A phenylalanine on one of the target's helices sits beside the edge of a beta strand, giving this site an aromatic ring next to a row of backbone hydrogen-bonding groups. The target is a SAM-dependent methyltransferase from an unclassified Bdellovibrio, or possibly one domain of it. All structures and outcomes here come from computer prediction, and none was measured in a laboratory.

Target sequence: MTSQIVKLSERLTFVYENLIPDKDVWDICCDHGYLGIAAYKNANFTHIYFVDRVPEIIERLKIQFHKSVFKIDSAVKATFICTSAQEIKTNVTGTVCITGVGGSTVFKILDGLSKNNLLNADRLILGPHRDEMNLLEMIKDSERLNQYQLKSEIKVVERTTSRSLFILDKKNV

Starting minibinder, 63 residues: MEKEVDGVRLTKETAGDLHAFRLRDLASGIEVTMIFNPDLMTDEQGEAFARSAFRSMMAQANR

In silico complex, binder last:
């Protein structure tokens, strides 16, 4: 494991610190699920949803989850969903986290959920690894997604690399 | 505004409706910028987030 793993831990920490307590957490395109596992262990949330379209990823995640929470007696619920995220059929509330995919994919997921009247989260935490500013513009211009406004962006520059996390909150209207 | 203490430069900026705090370690060039909507987050909160993120990044880089 290298400095890239440590950087992902710092990125995970920023996401974690901005999760809304006492509400659901959606770790979408979750890959290893480190965010959702951390949220589950903290017990400050109600229900953790892990979503990934790749069956092998969900299988490995279930194994890692059970090892990680082996002796934790928690009232927090965990659900694992193997599907393309825009095909989710459950009402999505609380905080939605989408990291590690491109900006166009993030937009397709959010747009699909909104088309089905299932995007009812209070906060979106978005960390696309490319097309970052295009994503914000697309959300602002979308009649289905402009209910979300940029609260903050944290941008980290190290040498020649730059990466951002966007936090969008639902407007109070 | 710009301040410099112990090799770290703090800059406050505005860009349209947004505010930003940027911290840059002058020796390494590592930089963290917190950009935020002042209607939803106060300048005090924004600076605190920027400083916290910067400390975490510097701790990671020094390992």
């Amino acid at each position: 494991m290298t400095s890239q793993i440590v950087k992902l831990s710092e990125r995970l920490t920023f996401v974690y610190e901005n999760l809304i307590p006492d509400k659901d957490v959606w770790d979408i395109c979750c890959d290893h699920g480190y965010l959702g596992i951390a949220a589950y262990k903290n017990a400050n949330f109600t229900h953790i949803y892990f979503v990934d379209r790749v069956p092998e990823i969900i299988e490995r995640l279930k194994i890692q989850f059970h090892k990680s929470v082996f002796k934790i007696d928690s009232a927090v619920k965990a659900t694992f969903i193997c599907t393309s995220a825009q095909e989710i059929k459950t009402n999505v509330t609380g905080t939605v986290c989408i990291t590690g995919v491109g900006g166009s994919t993030v937009f397709k997921i959010l747009d699909g959920l909104s088309k089905n009247n299932l995007l009812n989260a209070d906060r979106l935490i978005l960390g696309p690894h490319r097309d970052e500013m295009n994503l914000l513009e697309m959300i602002k211009d979308s009649e289905r997604l402009n209910q979300y406004q940029l609260k903050s962006e944290i941008k980290v520059v190290e040498r020649t690399t730059s990466r951002s996390l966007f936090i969008l909150d639902k407007k109070n209207v | 505004m710009e301040k410099e203490v112990d090799g770290v430069r703090l800059t406050k900026e505005t860009a349209g409706d947004l505010h930003a705090f940027r911290l840059r370690d002058l020796a390494s060039g590592i930089e963290v910028t917190m950009i935020f909507n002042p209607d939803l987050m106060t300048d005090e909160q924004g600076e605190a987030f920027a400083r916290s993120a910067f400390r975490s990044m510097m701790a990671q880089a020094n390992r």

The binder's fourth strand ran antiparallel to the target's strand, with binder residues Glu31, Thr33, Ile35 and Asn37 making backbone hydrogen bonds to target residues Val157, Lys155, Glu153 and Lys151, respectively. The binder's helix reached that phenylalanine, the target's Phe14, and the nearby Glu10. Every edit was made in the binder, and each candidate was built from and compared with the best design so far.

## Candidate 1: position 41

The first edit changed methionine 41 to isoleucine, in a loop where the methionine rested against the target's Lys151. It was predicted to be harmless but brought no gain, and was not kept. Isoleucine still touched Lys151, although the binder's Ala53 lost contact with the target's Ile154. Either hydrophobic side chain could apparently lie along the lysine's hydrocarbon stem.

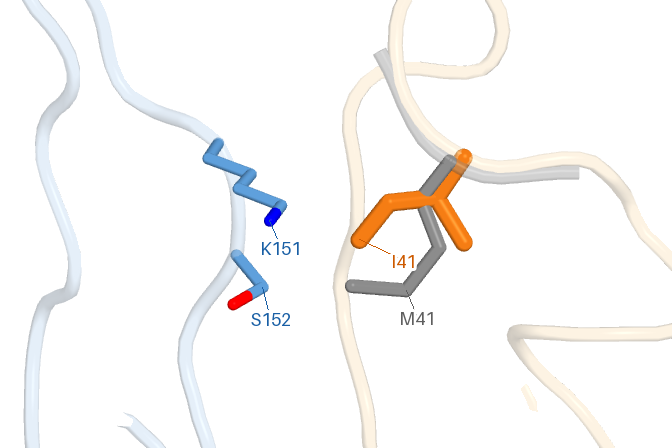
Methionine 41 to isoleucine, with the old side chain gray, the new one orange, and the target's Lys151 and Ser152 blue. These views use one predicted model apiece and draw its polar contacts as dashes; the discussion ignores those that don't recur across predictions.

## Candidate 2: position 35

Isoleucine 35 to alanine altered a strand residue that met the target's Glu153 through both packing and a backbone hydrogen bond. This candidate was a far poorer predicted binder, and no reliable bound arrangement emerged. Alanine offers little packing surface and favors strands less than isoleucine does, which may have undermined the pairing.

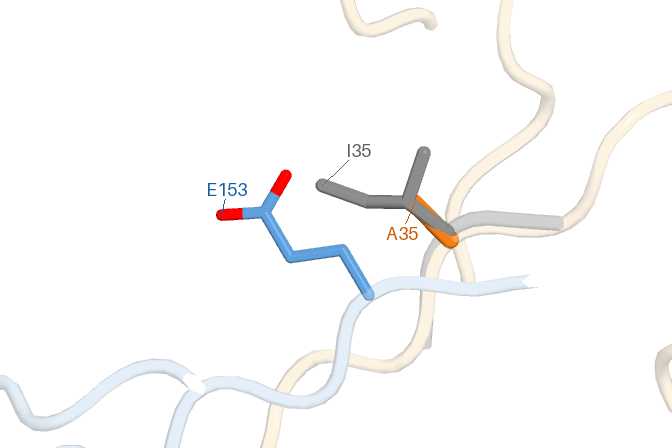
Isoleucine 35 to alanine, beside the target's Glu153.

## Candidate 3: position 33

Next came threonine 33 to tyrosine, at the strand position whose backbone bonded to the target's Lys155. The edit was predicted to be very harmful. The binder could not be placed with confidence, so the cause was uncertain, but the long aromatic side chain may have fitted badly across the paired strands.

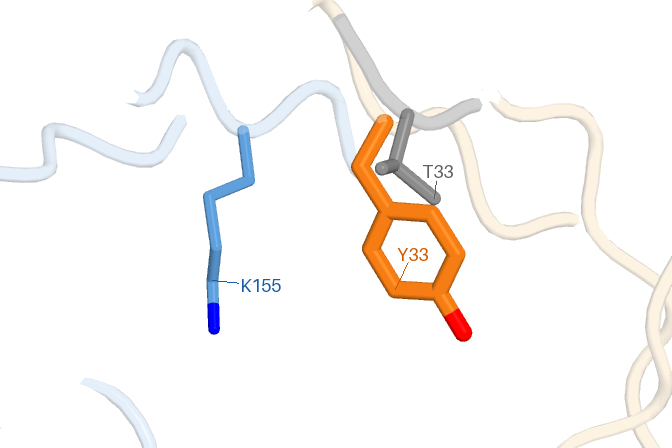
Threonine 33 to tyrosine, near the target's Lys155.

## Candidate 4: position 60

On the helix, glutamine 60 to methionine replaced an amide that lay against the target's Glu10. The change was expected to reduce affinity. Methionine kept that contact and also reached the target's Ser9, but these polar surroundings probably suited an amide better than a hydrophobic chain.

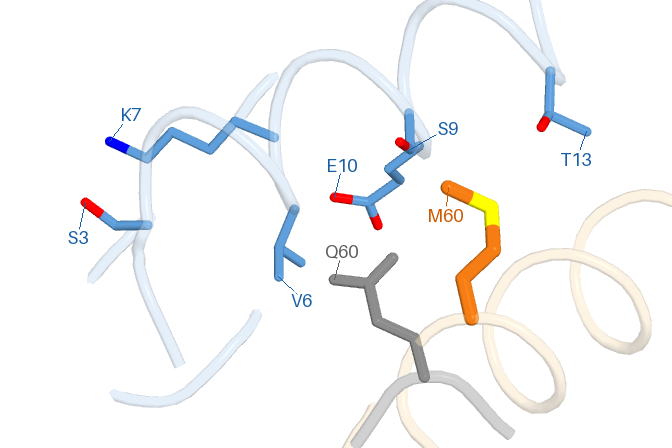
Glutamine 60 to methionine, among target residues including Lys7, Ser9, Glu10 and Thr13.

## Candidate 5: position 18

Leucine 18 to phenylalanine enlarged a third-strand residue that only grazed the target's Leu150. The edit was predicted to be neutral and was left behind. The ring made fuller contact with Leu150, suggesting that there was room here but little to gain from filling it.

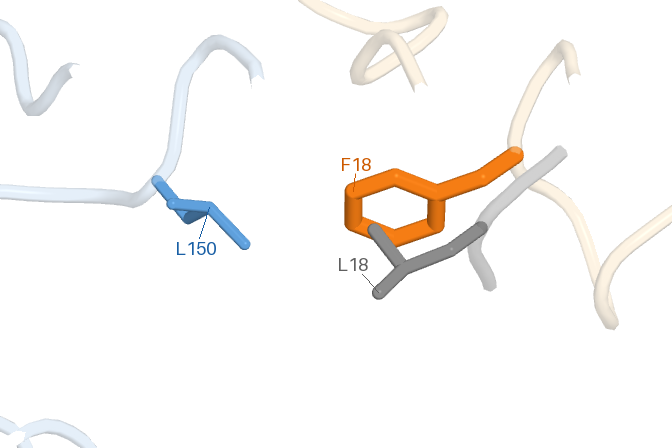
Leucine 18 to phenylalanine, next to the target's Leu150.

## Candidate 6: position 57

Methionine 57 to glutamine changed a helix residue that leaned on the target's Val156 and Glu158. The result was a better predicted binder and became the best design so far. Glutamine stayed against Val156 and hydrogen-bonded to Glu158, while the binder's Ile30 also came to rest on Glu158. An amide was plausibly a better neighbor for that carboxylate than methionine's tip had been.

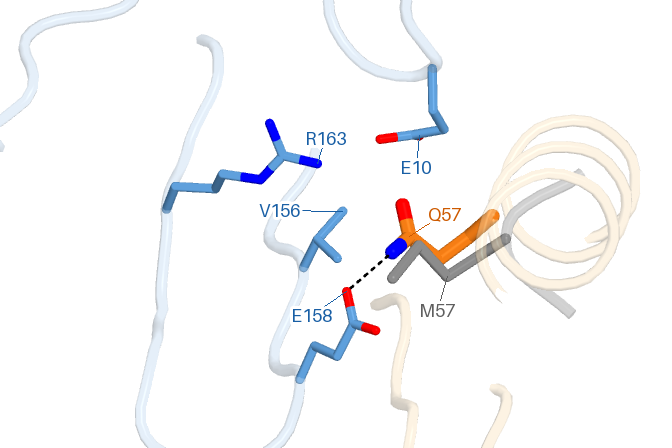
Methionine 57 to glutamine, with the target's Glu10, Val156, Glu158 and Arg163.

## Candidate 7: positions 34 and 61

This candidate combined methionine 34 to arginine with alanine 61 to leucine. The strand's Met34 had touched the target's Ser152 and Ile154, while the helix's Ala61 just brushed the target's Glu158. The pair was expected to reduce affinity sharply, and the model found no convincing complex. Placing a charge against hydrophobic Ile154 was a plausible cause, though the leucine could also have contributed.

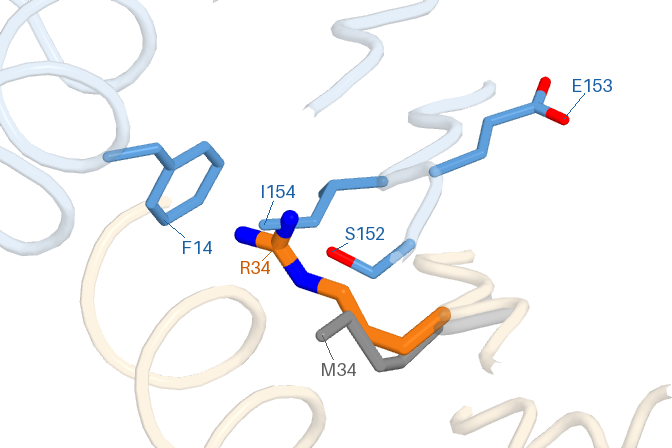
Methionine 34 to arginine, laid onto the earlier design's pose, with the target's Phe14, Ser152, Glu153 and Ile154.

## Candidate 8: position 32

Valine 32 to leucine lengthened a strand side chain nestled against the target's Ile154 and Val156. It was predicted to be very harmful. Leucine touched the same residues, but the binder's Ile30 lost the target's Glu158. The contacts hardly explained so large an effect; valine's compact shape and preference for strands may have mattered.

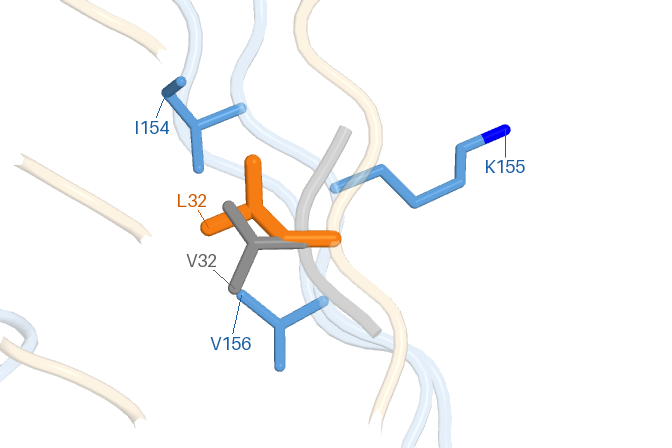
Valine 32 to leucine, facing the target's Ile154, Lys155 and Val156.

## Candidate 9: position 60

Glutamine 60 to asparagine shortened a side chain that by now both touched the target's Glu10 and hydrogen-bonded to its backbone. Predicted affinity was essentially unchanged, and glutamine stayed. Asparagine kept the contact without the hydrogen bond. Taken with the methionine result, this suggested that polarity mattered more than that particular bond.

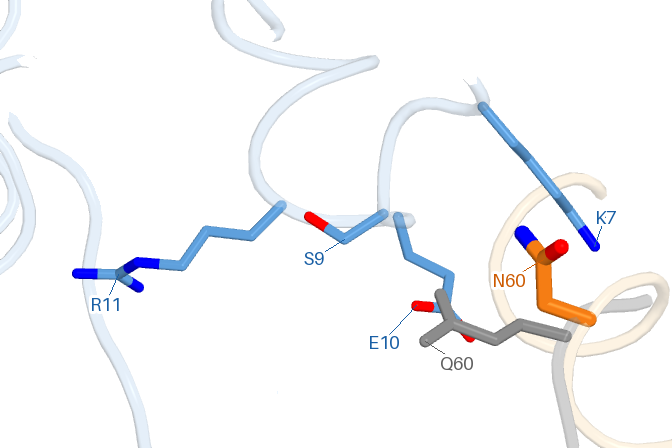
Glutamine 60 to asparagine, near the target's Lys7, Ser9, Glu10 and Arg11.

## Candidate 10: positions 35 and 53

Isoleucine 35 to valine was paired with alanine 53 to lysine. Ile35 had packed and hydrogen-bonded with the target's Glu153, and the helix's Ala53 had touched the target's Phe14 and Ile154. The candidate was a poorer predicted binder. Valine retained only the backbone bond, and lysine met Ile154 but no longer Phe14. Lost packing or a charge in a hydrophobic patch could have been responsible, and the edits could not be separated.

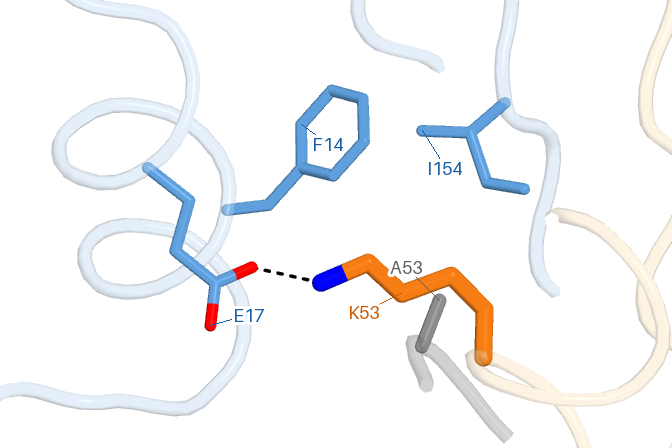
Alanine 53 to lysine, with the target's Phe14, Glu17 and Ile154.

## Candidate 11: positions 29 and 34

Glycine 29 to valine came together with methionine 34 to phenylalanine, both in the fourth strand. Gly29 had scarcely reached the target's Val157, while Met34 lay on the target's Ser152 and Ile154. The combination was expected to reduce affinity. Valine touched the target's Arg159, and phenylalanine added Phe14 to methionine's partners, so the contacts offered no explanation. Crowding by the ring or loss of glycine's backbone freedom was possible.

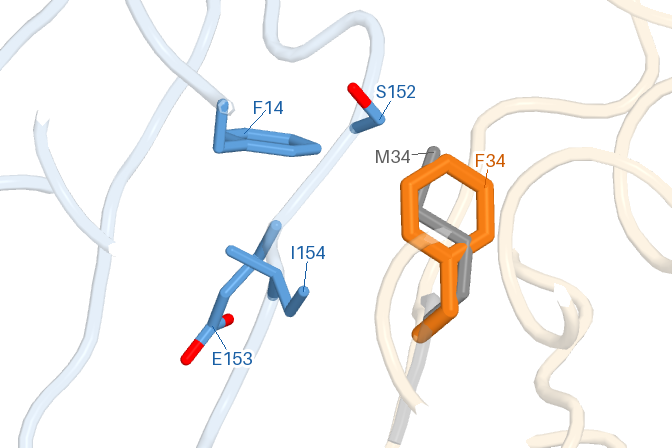
Methionine 34 to phenylalanine, amid the target's Phe14, Ser152, Glu153 and Ile154.

## Candidate 12: position 53

Alanine 53 to glycine removed the methyl group that sat against the target's Phe14 and Ile154. The edit was predicted to be harmless, though not helpful, and alanine was retained. Glycine made only glancing contact with the target's Glu10 and Ile154, so the methyl's packing apparently contributed little.

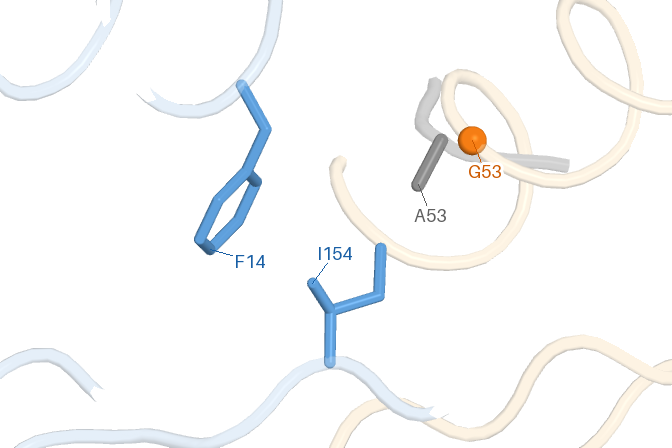
Alanine 53 to glycine, opposite the target's Phe14 and Ile154.

## Candidate 13: position 18

Leucine 18 to glutamate put a negative charge at the third-strand position that lightly touched the target's Leu150. This made a much poorer predicted binder, with no dependable placement on the target. Since leucine and phenylalanine both served, the position probably needed a nonpolar residue, whether to face Leu150 or to support the binder's own fold.

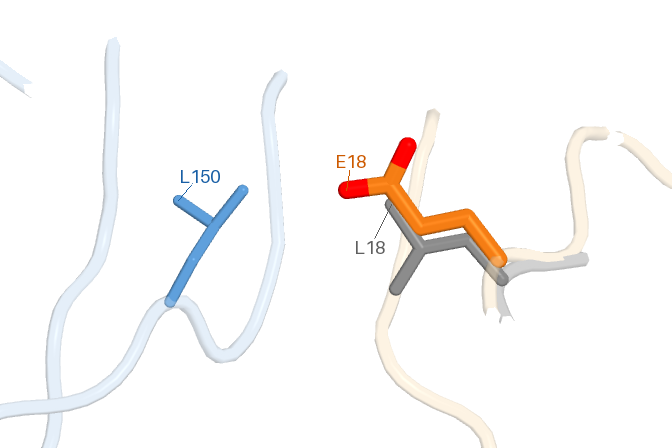
Leucine 18 to glutamate, close to the target's Leu150.

## Candidate 14: positions 35 and 40

Here isoleucine 35 to valine was joined by leucine 40 to valine. Ile35 had lain against the target's Glu153, and the loop's Leu40 against the target's Gln149 and Lys151. Together the edits were predicted to be very harmful, and the complex could not be modelled confidently. Trimming both side chains may have removed too much packing, but neither valine was tested alone.

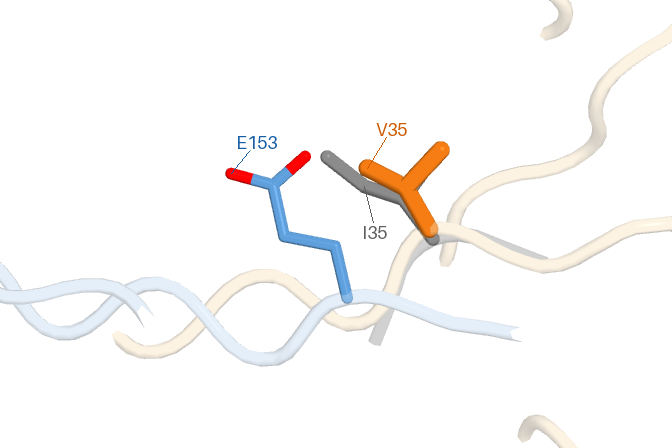
Isoleucine 35 to valine, alongside the target's Glu153.

## Candidate 15: positions 36 and 56

Phenylalanine 36 to tyrosine was combined with serine 56 to threonine. The strand's Phe36 had rested on the target's Ser152, and the helix's Ser56 had only skimmed the target's Glu10. The pair was expected to enhance affinity, and both edits were carried forward. Tyrosine stayed on Ser152, while threonine pressed against the target's Phe14. Its added methyl group would suit that ring, although the tyrosine may have contributed as much or more.

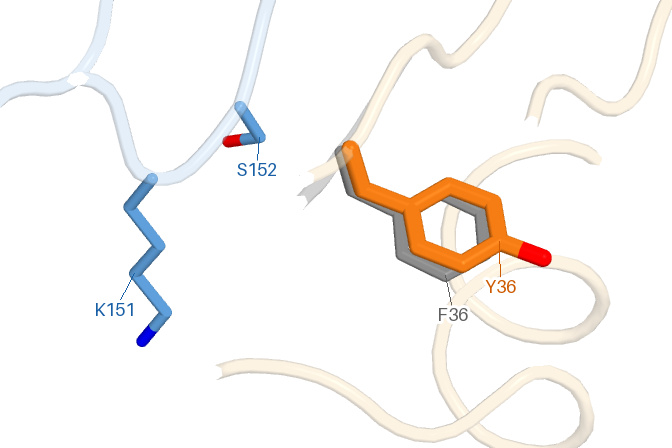
Phenylalanine 36 to tyrosine, with the target's Lys151 and Ser152.

## Candidate 16: position 36

Tyrosine 36 to histidine exchanged the ring that now lay on the target's Ser152. The candidate was a far poorer predicted binder. Histidine still touched Ser152, leaving the drop unexplained by contacts. Its smaller, more polar ring may have filled the space less well than phenylalanine or tyrosine.

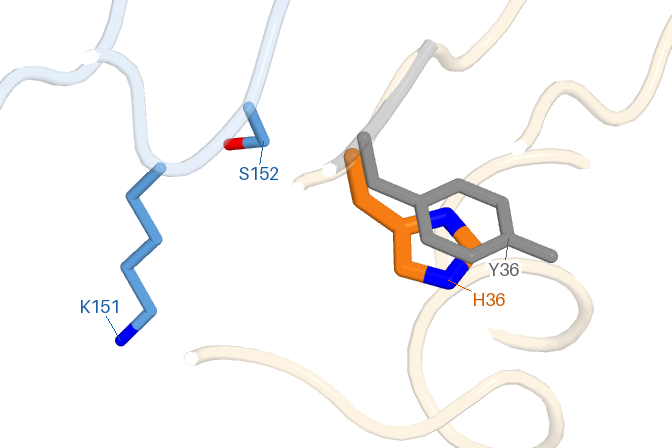
Tyrosine 36 to histidine, beside the target's Lys151 and Ser152.

## Candidate 17: position 57

Glutamine 57 to isoleucine replaced the helix residue that touched the target's Val156 and hydrogen-bonded to its Glu158. The edit was predicted to be helpful and entered the best design so far. Isoleucine gave up the bond but packed against the target's Glu10, Phe14 and Val156, while the binder's Val32 lost Val156. Methionine had also been hydrophobic, so shape was the likelier reason: the branched chain reached Phe14, whereas methionine and glutamine had extended toward Glu158.

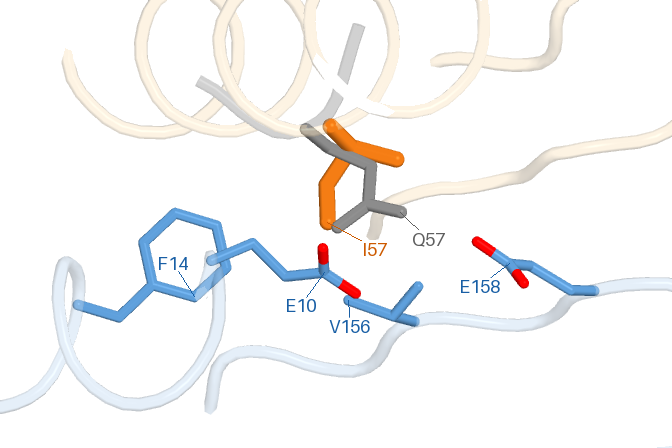
Glutamine 57 to isoleucine, with the target's Glu10, Phe14, Val156 and Glu158.

## Candidate 18: positions 33 and 57

Threonine 33 to histidine accompanied isoleucine 57 to valine. Thr33 had made a backbone bond with the target's Lys155, and Ile57 had touched the target's Glu10, Phe14 and Val156. The result was a better predicted binder, and both edits were kept. Histidine preserved the bond and lay across the target's Lys155 and Val157, perhaps fitting where the larger tyrosine had not. Valine held Phe14 and Val156 but left Glu10, and the binder's Thr56 gained the target's Thr13. Neither edit could be credited alone.

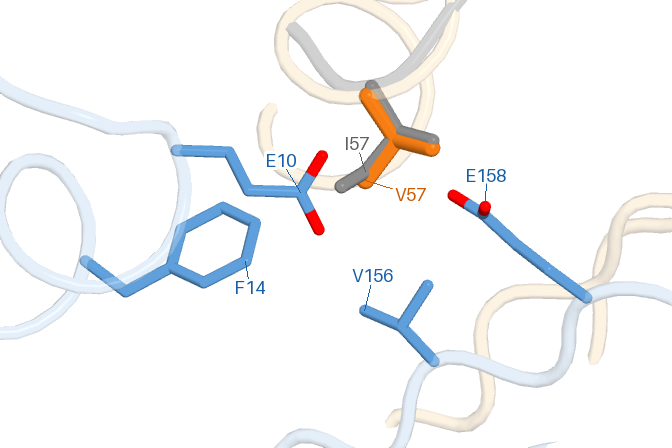
Isoleucine 57 to valine, near the target's Glu10, Phe14, Val156 and Glu158.

## The final design

Candidate 18 was the best overall, a far better predicted binder than the start, with a confidently modelled interface. It differed from the start at His33, Tyr36, Thr56 and Val57.

Final sequence: MEKEVDGVRLTKETAGDLHAFRLRDLASGIEVHMIYNPDLMTDEQGEAFARSAFRTVMAQANR

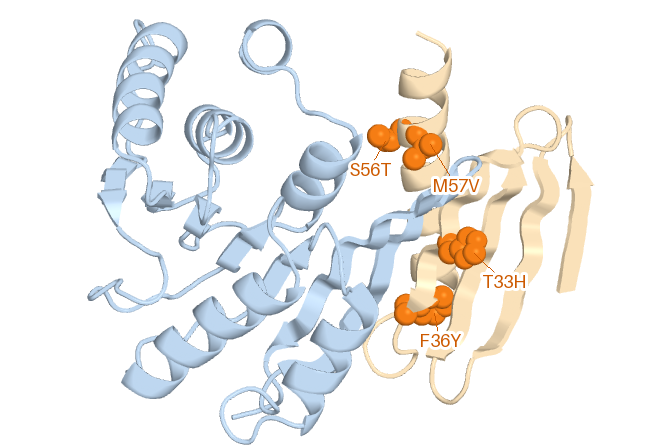
The whole final complex, with the target pale blue, the binder pale orange, and side chains that differ from the start as orange spheres.

## What this target wants

The predictions favored a binder strand paired with the target's Lys151 to Val157 through the backbones of binder positions 31, 33, 35 and 37. Along that strand they preferred valine at 32 and methionine at 34 against the target's Ile154, isoleucine at 35 against Glu153, and tyrosine or phenylalanine at 36 against Ser152. Histidine at 33 featured in the best combination. Nearby, hydrophobic residues at binder positions 18, 40 and 41 suited the target's Gln149 to Lys151.

On the binder's helix, the predictions favored a compact, branched hydrophobic residue at 57 against the target's Phe14 and Val156. Threonine at 56, a small residue at 53 and an amide at 60, near the target's Glu10, completed that face.

They disfavored glutamate at binder position 18, leucine at 32, tyrosine at 33, alanine at 35, histidine at 36 and methionine at 60. Replacing Met34, shortening Ile35 to valine and putting lysine at 53 also looked risky, though these were only tried in pairs. Extra contacts alone did not ensure higher predicted affinity, and even conservative edits on the pairing strand could be costly.